Student: A helical glutamate stands out on this target, a protein called Repressor, because both CDR-H1 and CDR-H3 of the starting antibody Fv reach it.

The target is: MCYDYSKLAGRIVEKFGTQYNFAIAMGLSERTISLKMNGKVSWKDTEITKACKLLDLETNFIHLYFFKEKVHVCEQR

The starting Fv is: VH: EVQLQQSGAELVKPGASVKLSCTASGFTFTYGFMHWVKQRPEQGLEWIGRIDPLTGNTKYDPKFQGKATITADTSSNAAYLQLSSLTSEDTAVYFCARMSGYLEYWGQGTLVTVSS VL: DIVLTQSPASLAVSLGQRATISCRASESLSIIPFDDLHWYQQKPGQPPKLLIYRASNLASGIPTRFSGSGSRTDFTLTINPVEADDVATYYCQQSLGPPRAFGGGTKLEIK

Co-folded model of the target and the binder:
């Protein structure tokens, strides 16, 4: 799964300063958040819901933060 | 060196409209919300609403529905507040702010005076 | 909508004494482990300045004589010791839901 989390990462820094502080708010380890942000571990639906509440994101726009597909240069989608 | 620079003071007649600007620099404009806050002379702070510059999505306090319109322009890194059908109750200082819980920046405020 | 009630509306405190300002919310402001209640200081002719975020966290550059406490619906800003530079109006603000709300303000004076 190849998602672009740049907007999510920016929102996290704006509200929490660091991924560590966001991880505390999520009830997850910093390593787990890092793995999710790097696309190594998927987001659970309950985690996305909690993140939206913490980051004040509207549910009809979650696709811009969690499901924005990267375009791989070699695939040229 | 974050700055929120607001447009200059406005003197306007009742019934007119005014559009205030707030230009951001020193941070990524689309990563957070831009808020507008009203303060009448020697009175408290009233939250008007906010916009997400990334999506254009807005939220307003119900008492400003129909009075205020918030927009943003990502090419100029600016947020705008338009106030319509001005009355003397709209005479106030209007602040733009980046209220993100961790990052907090406020503009200098714009005085709007509605004079008959 | 969430209503914030600040008390007192004004407060006169001697230099070096403790000032205590209360903010009560009509609904719980908790998103565990945080409370979305913030404190601002405003001096005449200036924009508000953030003092305390999320109930108890001191904002950057704010002296440690400012502190926040409380949870859920009841919150307190404490200034100890009060200095002359603290003459200002203080506001609580909730950011849990739209619309955001400010308290009515507390004007601090030195007697």
């Amino acid at each position: 799964m190849c998602y672009d989390y740049s907007k999510l990462a920016g929102r996290i820094v704006e509200k929490f300063g660091t991924q560590y502080n966001f991880a505390i708010a999520m009830g997850l380890s910093e390593r787990t958040i890092s793995l999710k942000m790097n696309g190594k571990v998927s987001w659970k639906d309950t985690e996305i819901t909690k993140a939206c509440k913490l980051l004040d994101l509207e549910t009809n726009f979650i696709h811009l933060y969690f499901f924005k597909e990267k375009v791989h240069v070699c695939e040229q989608r | 060196e974050v700055q929120l620079q607001q447009s200059g003071a406005e003197l306007v007649k009742p019934g007119a409209s005014v559009k205030l600007s707030c230009t951001a620099s020193g941070f990524t404009f689309t990563y957070g919300f831009m808020h507008w806050v009203k303060q009448r002379p020697e009175q408290g702070l009233e939250w008007i609403g906010r916009i997400d510059p990334l999506t254009g999505n807005t939220k307003y306090d119900p008492k400003f529905q129909g009075k205020a319109t918030i927009t943003a322009d990502t090419s100029s890194n600016a947020a705008y507040l338009q106030l319509s059908s001005l009355t003397s109750e709209d005479t106030a200082v209007y602040f733009c702010a980046r209220m993100s819980g961790y990052l907090e920046y406020w503009g200098q405020g714009t005085l709007v005076t509605v004079s008959s | 909508d969430i209503v914030l009630t600040q008390s007192p509306a004004s407060l006169a405190v001697s230099l070096g004494q403790r000032a205590t300002i209360s903010c009560r919310a009509s609904e719980s402001l908790s998103i565990i482990p945080f409370d979305d209640l913030h404190w601002y200081q405003q001096k005449p002719g200036q924009p508000p300045k953030l003092l305390i975020y999320r109930a108890s966290n001191l904002a950057s550059g704010i002296p440690t004589r400012f502190s926040g406490s409380g949870s859920r619906t009841d919150f307190t800003l404490t200034i100890n010791p009060v200095e002359a530079d603290d003459v200002a109006t203080y506001y609580c603000q909730q950011s849990l839901g739209p619309p955001r709300a400010f308290g009515g303000g507390t004007k601090l004076e030195i007697k």

How should I read the trials?

Tutor: Every structure, and every gain, loss or tie in binding, is computed rather than measured. HC and LC mark the antibody's heavy and light chains, each numbered sequentially. Your glutamate is the target's E14.

Student: Trial 1 makes HC R98F and L103I. R98 forms a salt bridge with target E14, while L103 rests against E14 and shares a backbone hydrogen bond with it. What happens?

Tutor: The variant is predicted to bind far more weakly, with no reliable pose. Phenylalanine cannot pair with a carboxylate, a plausible cause, though the substitutions are not separated.

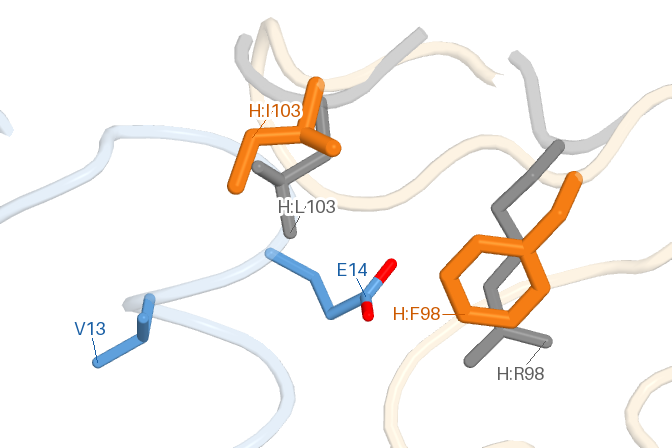
HC R98F and L103I, overlaid on the earlier pose near target V13 and E14, with old side chains gray, new ones orange and target residues blue. Only one of the repeated predictions is pictured each time, with dashes for its possible hydrogen bonds; some don't hold up in repeat predictions, and the text doesn't count them.

Student: Trial 2 brings HC D52F and L54Y. D52 hydrogen-bonds to target Y65, and L54 lies against K7 and Y65.

Tutor: Much weaker binding is predicted, and the placement is uncertain. Two aromatic rings may crowd this part of CDR-H2.

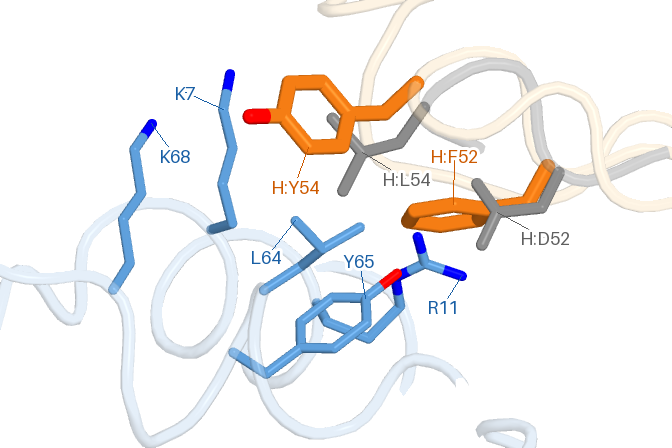
HC D52F and L54Y, overlaid on the earlier pose near target K7, R11 and Y65.

Student: What about HC G32E in trial 3? The glycine grazes target R11 and E14.

Tutor: That alone is predicted to bind far more weakly, leaving no dependable pose. There may be little room for a side chain, and an acid could also repel E14.

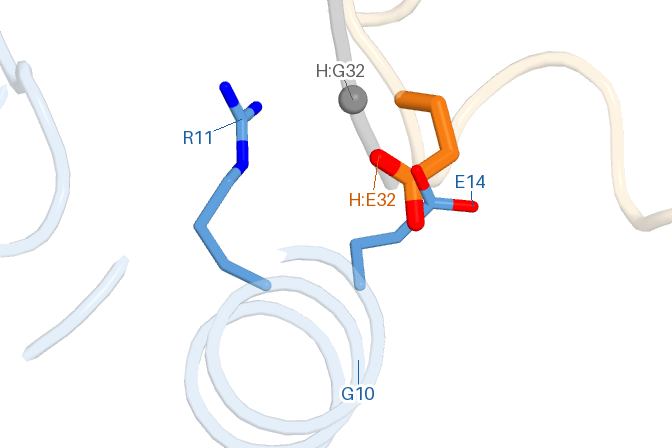
HC G32E, overlaid on the earlier pose near target G10, R11 and E14.

Student: Trial 4 combines HC L54G, HC S100D and LC P33G. L54 contacts target K7 and Y65, S100 hydrogen-bonds to E14, and P33 brushes I24 and A25.

Tutor: This is predicted to bind more weakly. D100 forms a salt bridge with R11 but sits near the like-charged E14. G54 hardly reaches K7, and G33 has no consistent contact. Repulsion and lost packing may outweigh the gains, which include a bridge from HC D52 to K7.

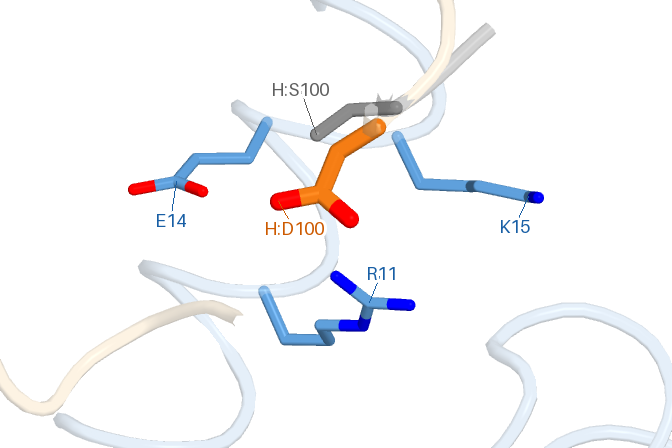
HC S100D near target R11, E14 and K15.

Student: Trial 5 pairs HC Y31H with G32E. Y31 covers target K7, G10 and E14 and makes a backbone hydrogen bond to R11. G32 skims R11 and E14.

Tutor: The pair is predicted to bind much more weakly, without a trustworthy pose. G32E does that alone, so we learn little about histidine.

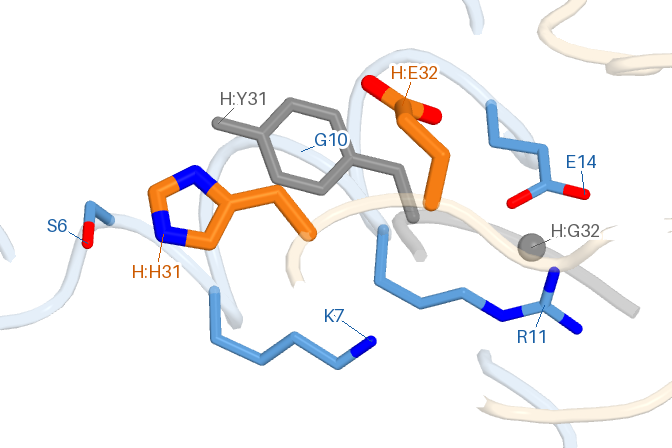
HC Y31H and G32E near target K7, G10, R11 and E14.

Student: Trial 6 is HC L103R, replacing the leucine that lies against target E14 and bonds to its backbone.

Tutor: Predicted binding is weaker. Despite its opposite charge, R103 finds no lasting target contact. HC S100 shifts its hydrogen bond to E14's backbone, and HC Y102 leaves F16. Leucine's fit seems more useful than another positive charge.

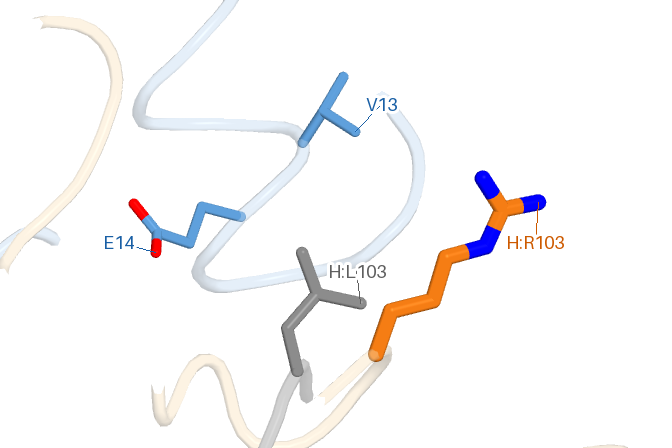
HC L103R near target V13 and E14.

Student: Trial 7 has HC G32I, HC N57L and LC F34Y. G32 is just within reach of target R11 and E14, N57 meets F61, and F34 meets F16 and A25.

Tutor: It is predicted to bind more weakly, and its pose is unresolved. Crowding at HC 32 is one possibility among the three substitutions.

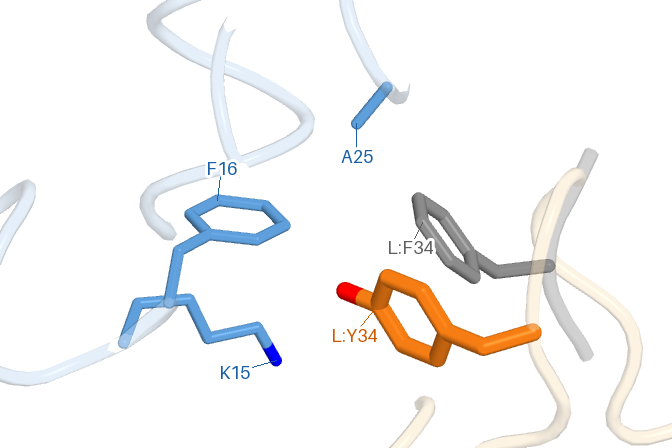
LC F34Y near target K15, F16 and A25.

Student: And HC F27L, L54T and S100P in trial 8? F27 grazes target E14, L54 contacts K7 and Y65, and S100 hydrogen-bonds to E14.

Tutor: Together they are predicted to bind more weakly. L27 loses contact, T54 keeps only K7, and P100 touches E14 without the hydrogen bond. HC R50's bridge to E58 also disappears, so several losses may add up.

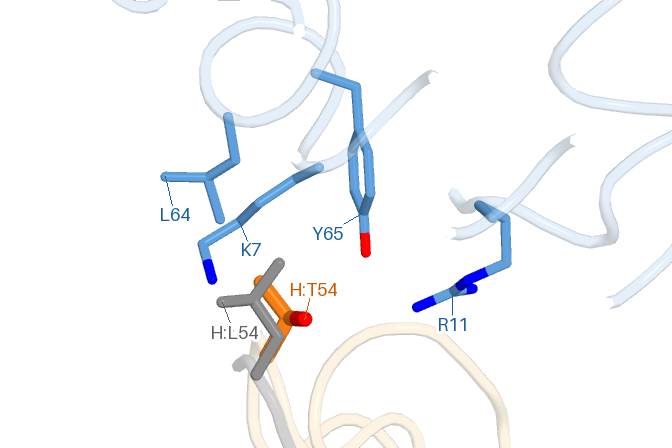
HC L54T near target K7, R11, L64 and Y65.

Student: Trial 9 makes HC T30K and Y31P. T30 brushes target K7, while Y31 spans K7, G10 and E14 and bonds to R11.

Tutor: The prediction is far weaker binding, with no settled pose. Lysine could repel K7, while proline removes the aromatic ring and constrains the backbone.

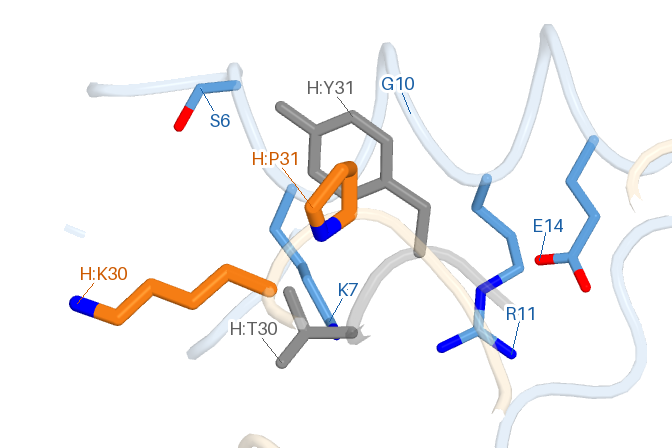
HC T30K and Y31P near target K7, G10, R11 and E14.

Student: Trial 10 joins HC R98N with LC F34Y. R98 bridges to target E14, and F34 sits against F16 and A25.

Tutor: This variant is predicted to bind far more weakly and cannot be placed reliably. The missing positive charge is a likely cause, though tyrosine's hydroxyl may also suit that nonpolar patch poorly.

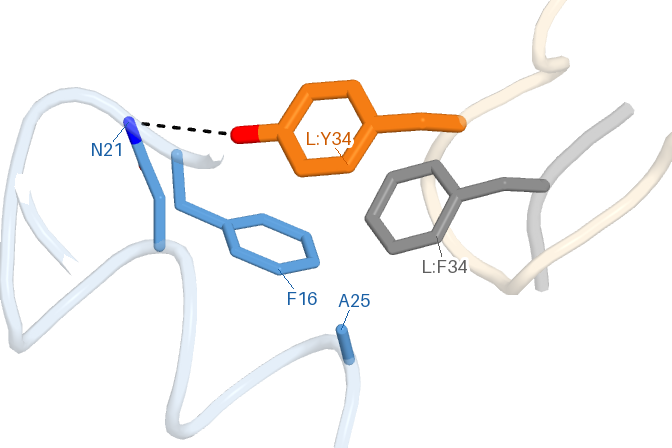
LC F34Y near target F16, N21 and A25.

Student: Trial 11 is HC E104N, at a CDR-H3 position with no consistent target contact.

Tutor: It is predicted to bind more tightly and becomes the baseline. N104 also stays off the target, and HC D52 loses its hydrogen bond to Y65, so the contacts do not explain the gain.

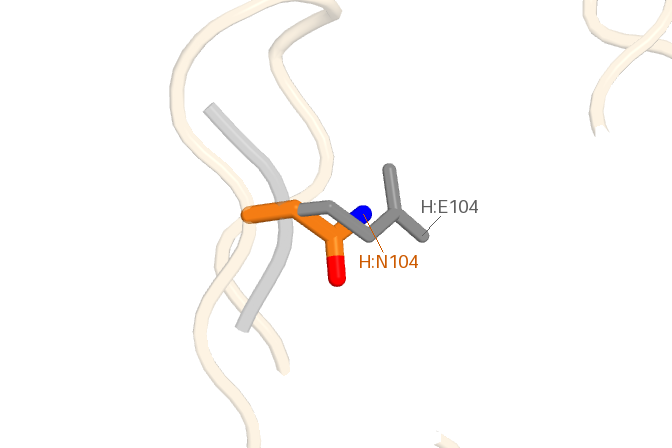
HC E104N, with no target residue close enough to draw.

Student: Trial 12 adds HC G32D and LC I31V. G32 lightly touches target R11 and E14, and I31 grazes target L54.

Tutor: Far weaker binding is predicted, with the pose in doubt. Aspartate may face the same crowding and repulsion as glutamate at HC 32.

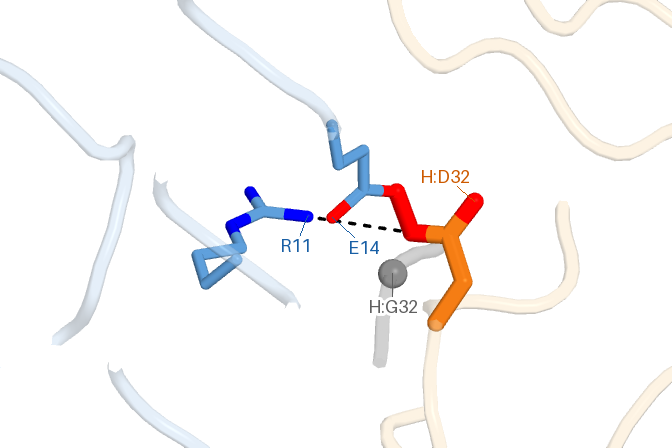
HC G32D near target R11 and E14.

Student: Trial 13 brings HC Y102T and LC I31L. Y102 makes backbone hydrogen bonds with target E14 and K15 and lies over F16 and G17. I31 only brushes target L54.

Tutor: The pair is predicted to bind more tightly, and both join the baseline. T102 concentrates on E14, keeping that backbone bond and adding another hydrogen bond to its backbone. L31 nestles against target L54. HC D52 regains Y65, although HC Y31 and L103 lose contacts with E14. Either substitution could be improving the fit.

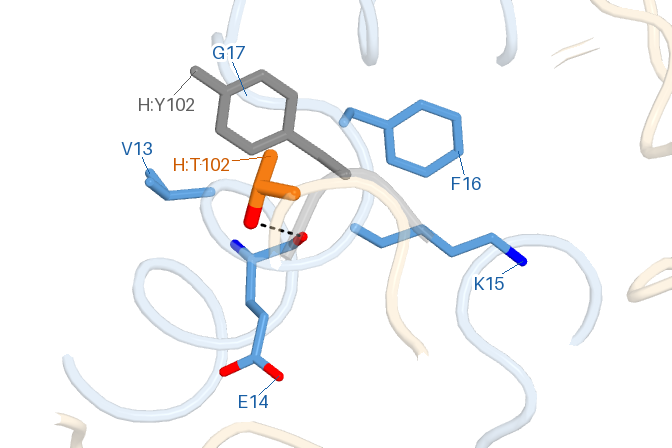
HC Y102T near target E14, K15, F16 and G17.

Student: What does HC T30E do in trial 14? T30 lies at the fringe of target K7 and R11.

Tutor: Predicted binding is essentially unchanged, so T30 stays. E30 forms a salt bridge with K7, but the cost of displacing water may cancel its benefit.

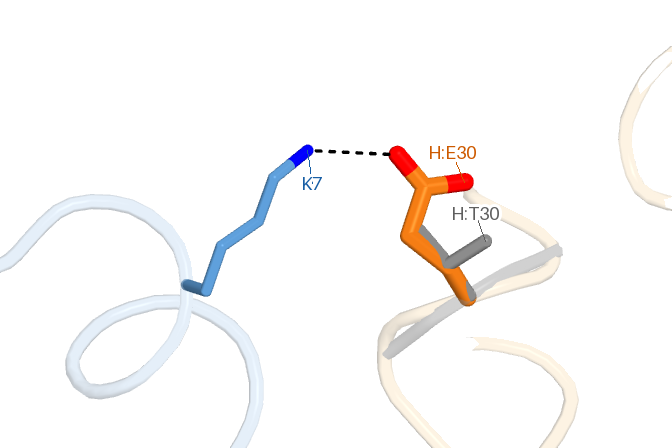
HC T30E near target K7.

Student: Trial 15 combines HC G32L, HC T102Y and LC P33S. G32 skims target R11 and E14, T102 hydrogen-bonds to E14's backbone, and P33 rests on I24.

Tutor: It is predicted to bind much more weakly, with no credible pose. Tyrosine at HC 102 is accommodated in earlier baselines, so I suspect crowding at HC 32, though the loss of proline could contribute.

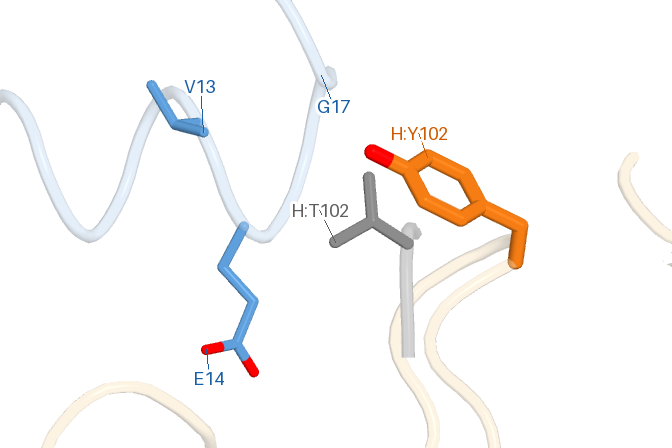
HC T102Y, overlaid on the earlier pose near target V13, E14 and G17.

Student: Trial 16 has HC L54F, HC R98L and LC L31Y. HC L54 contacts target K7 and Y65, R98 bridges to E14, and L31 contacts target L54.

Tutor: Again the prediction is far weaker binding and an uncertain pose. Losing the E14 salt bridge could account for it, as could the added rings.

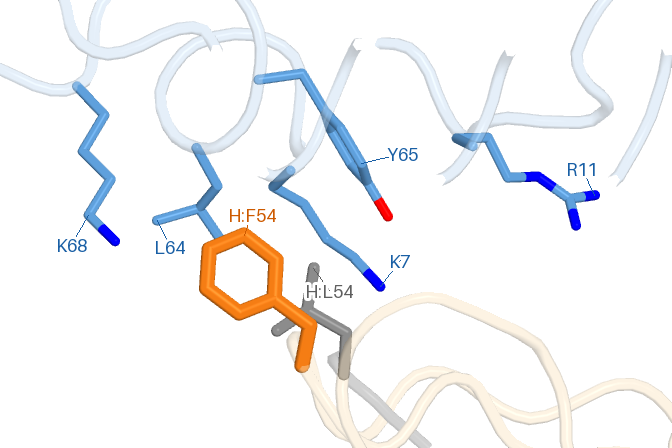
HC L54F near target K7, L64 and Y65.

Student: Trial 17 makes HC N57H, HC S100G and LC I32V. N57 lies against target E58 and F61, S100 hydrogen-bonds to E14, and I32 grazes A25.

Tutor: This is predicted to bind far more tightly, and all three enter the baseline. H57 keeps E58 and F61, G100 just brushes V13 and E14, and V32 lightly meets N21, I24 and A25. HC T30 gains a backbone hydrogen bond to K7, and HC Y31 reaches S6, while some contacts with G10, R11 and E14 are lost. Smaller side chains may let the loops settle, and histidine's ring may suit F61, but no substitution is isolated.

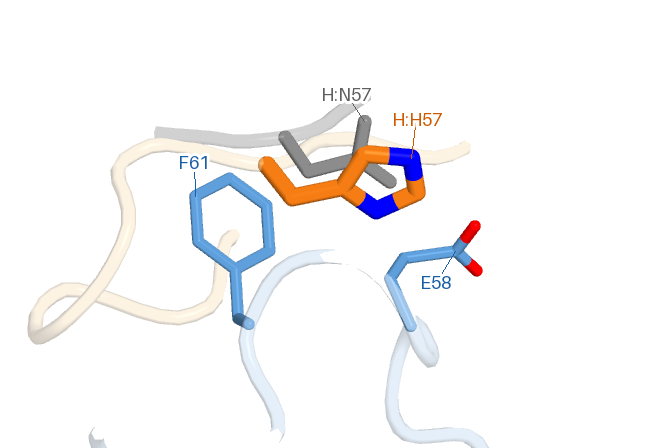
HC N57H near target E58 and F61.

Student: Which design is best overall?

Tutor: That one, predicted to bind far more tightly than the start, with a confidently modelled interface. It carries HC N57H, S100G, Y102T and E104N, plus LC I31L and I32V.

Its sequence is: VH: EVQLQQSGAELVKPGASVKLSCTASGFTFTYGFMHWVKQRPEQGLEWIGRIDPLTGHTKYDPKFQGKATITADTSSNAAYLQLSSLTSEDTAVYFCARMGGTLNYWGQGTLVTVSS VL: DIVLTQSPASLAVSLGQRATISCRASESLSLVPFDDLHWYQQKPGQPPKLLIYRASNLASGIPTRFSGSGSRTDFTLTINPVEADDVATYYCQQSLGPPRAFGGGTKLEIK

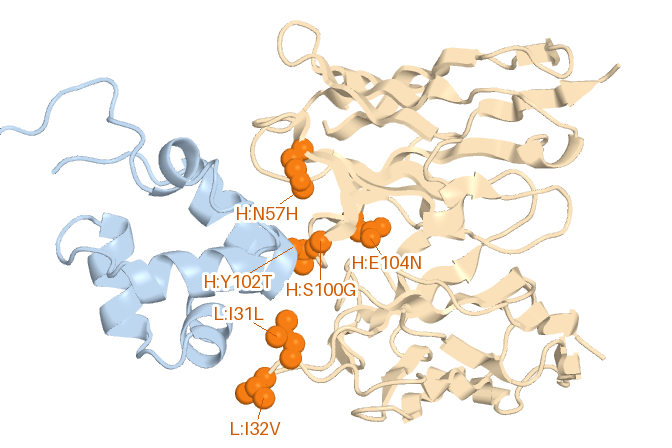
The final complex, target pale blue and binder pale orange, with side chains that differ from the start as orange spheres.

Student: So what does this target want?

Tutor: Around target E14, the predictions favor arginine at HC 98, leucine at HC 103 and glycine at HC 32. In the final model, aromatic HC Y31 and F33 cover S6, K7 and R11, while HC L54, T55 and H57 cover L64, Y65 and F61. Nonpolar LC L31 and F34 meet F16. Opposite charges complete the interface: HC D52 with K7, HC R50 with D56, HC K59 with D56 and E58, and LC D36 with K15.

The predictions discourage any of the side chains tried at HC 32, neutral replacements for HC R98, and larger or smaller residues at HC 54, though most of that evidence comes from combined substitutions. They also suggest avoiding new acids beside E14, and favor a close fit over simply adding salt bridges.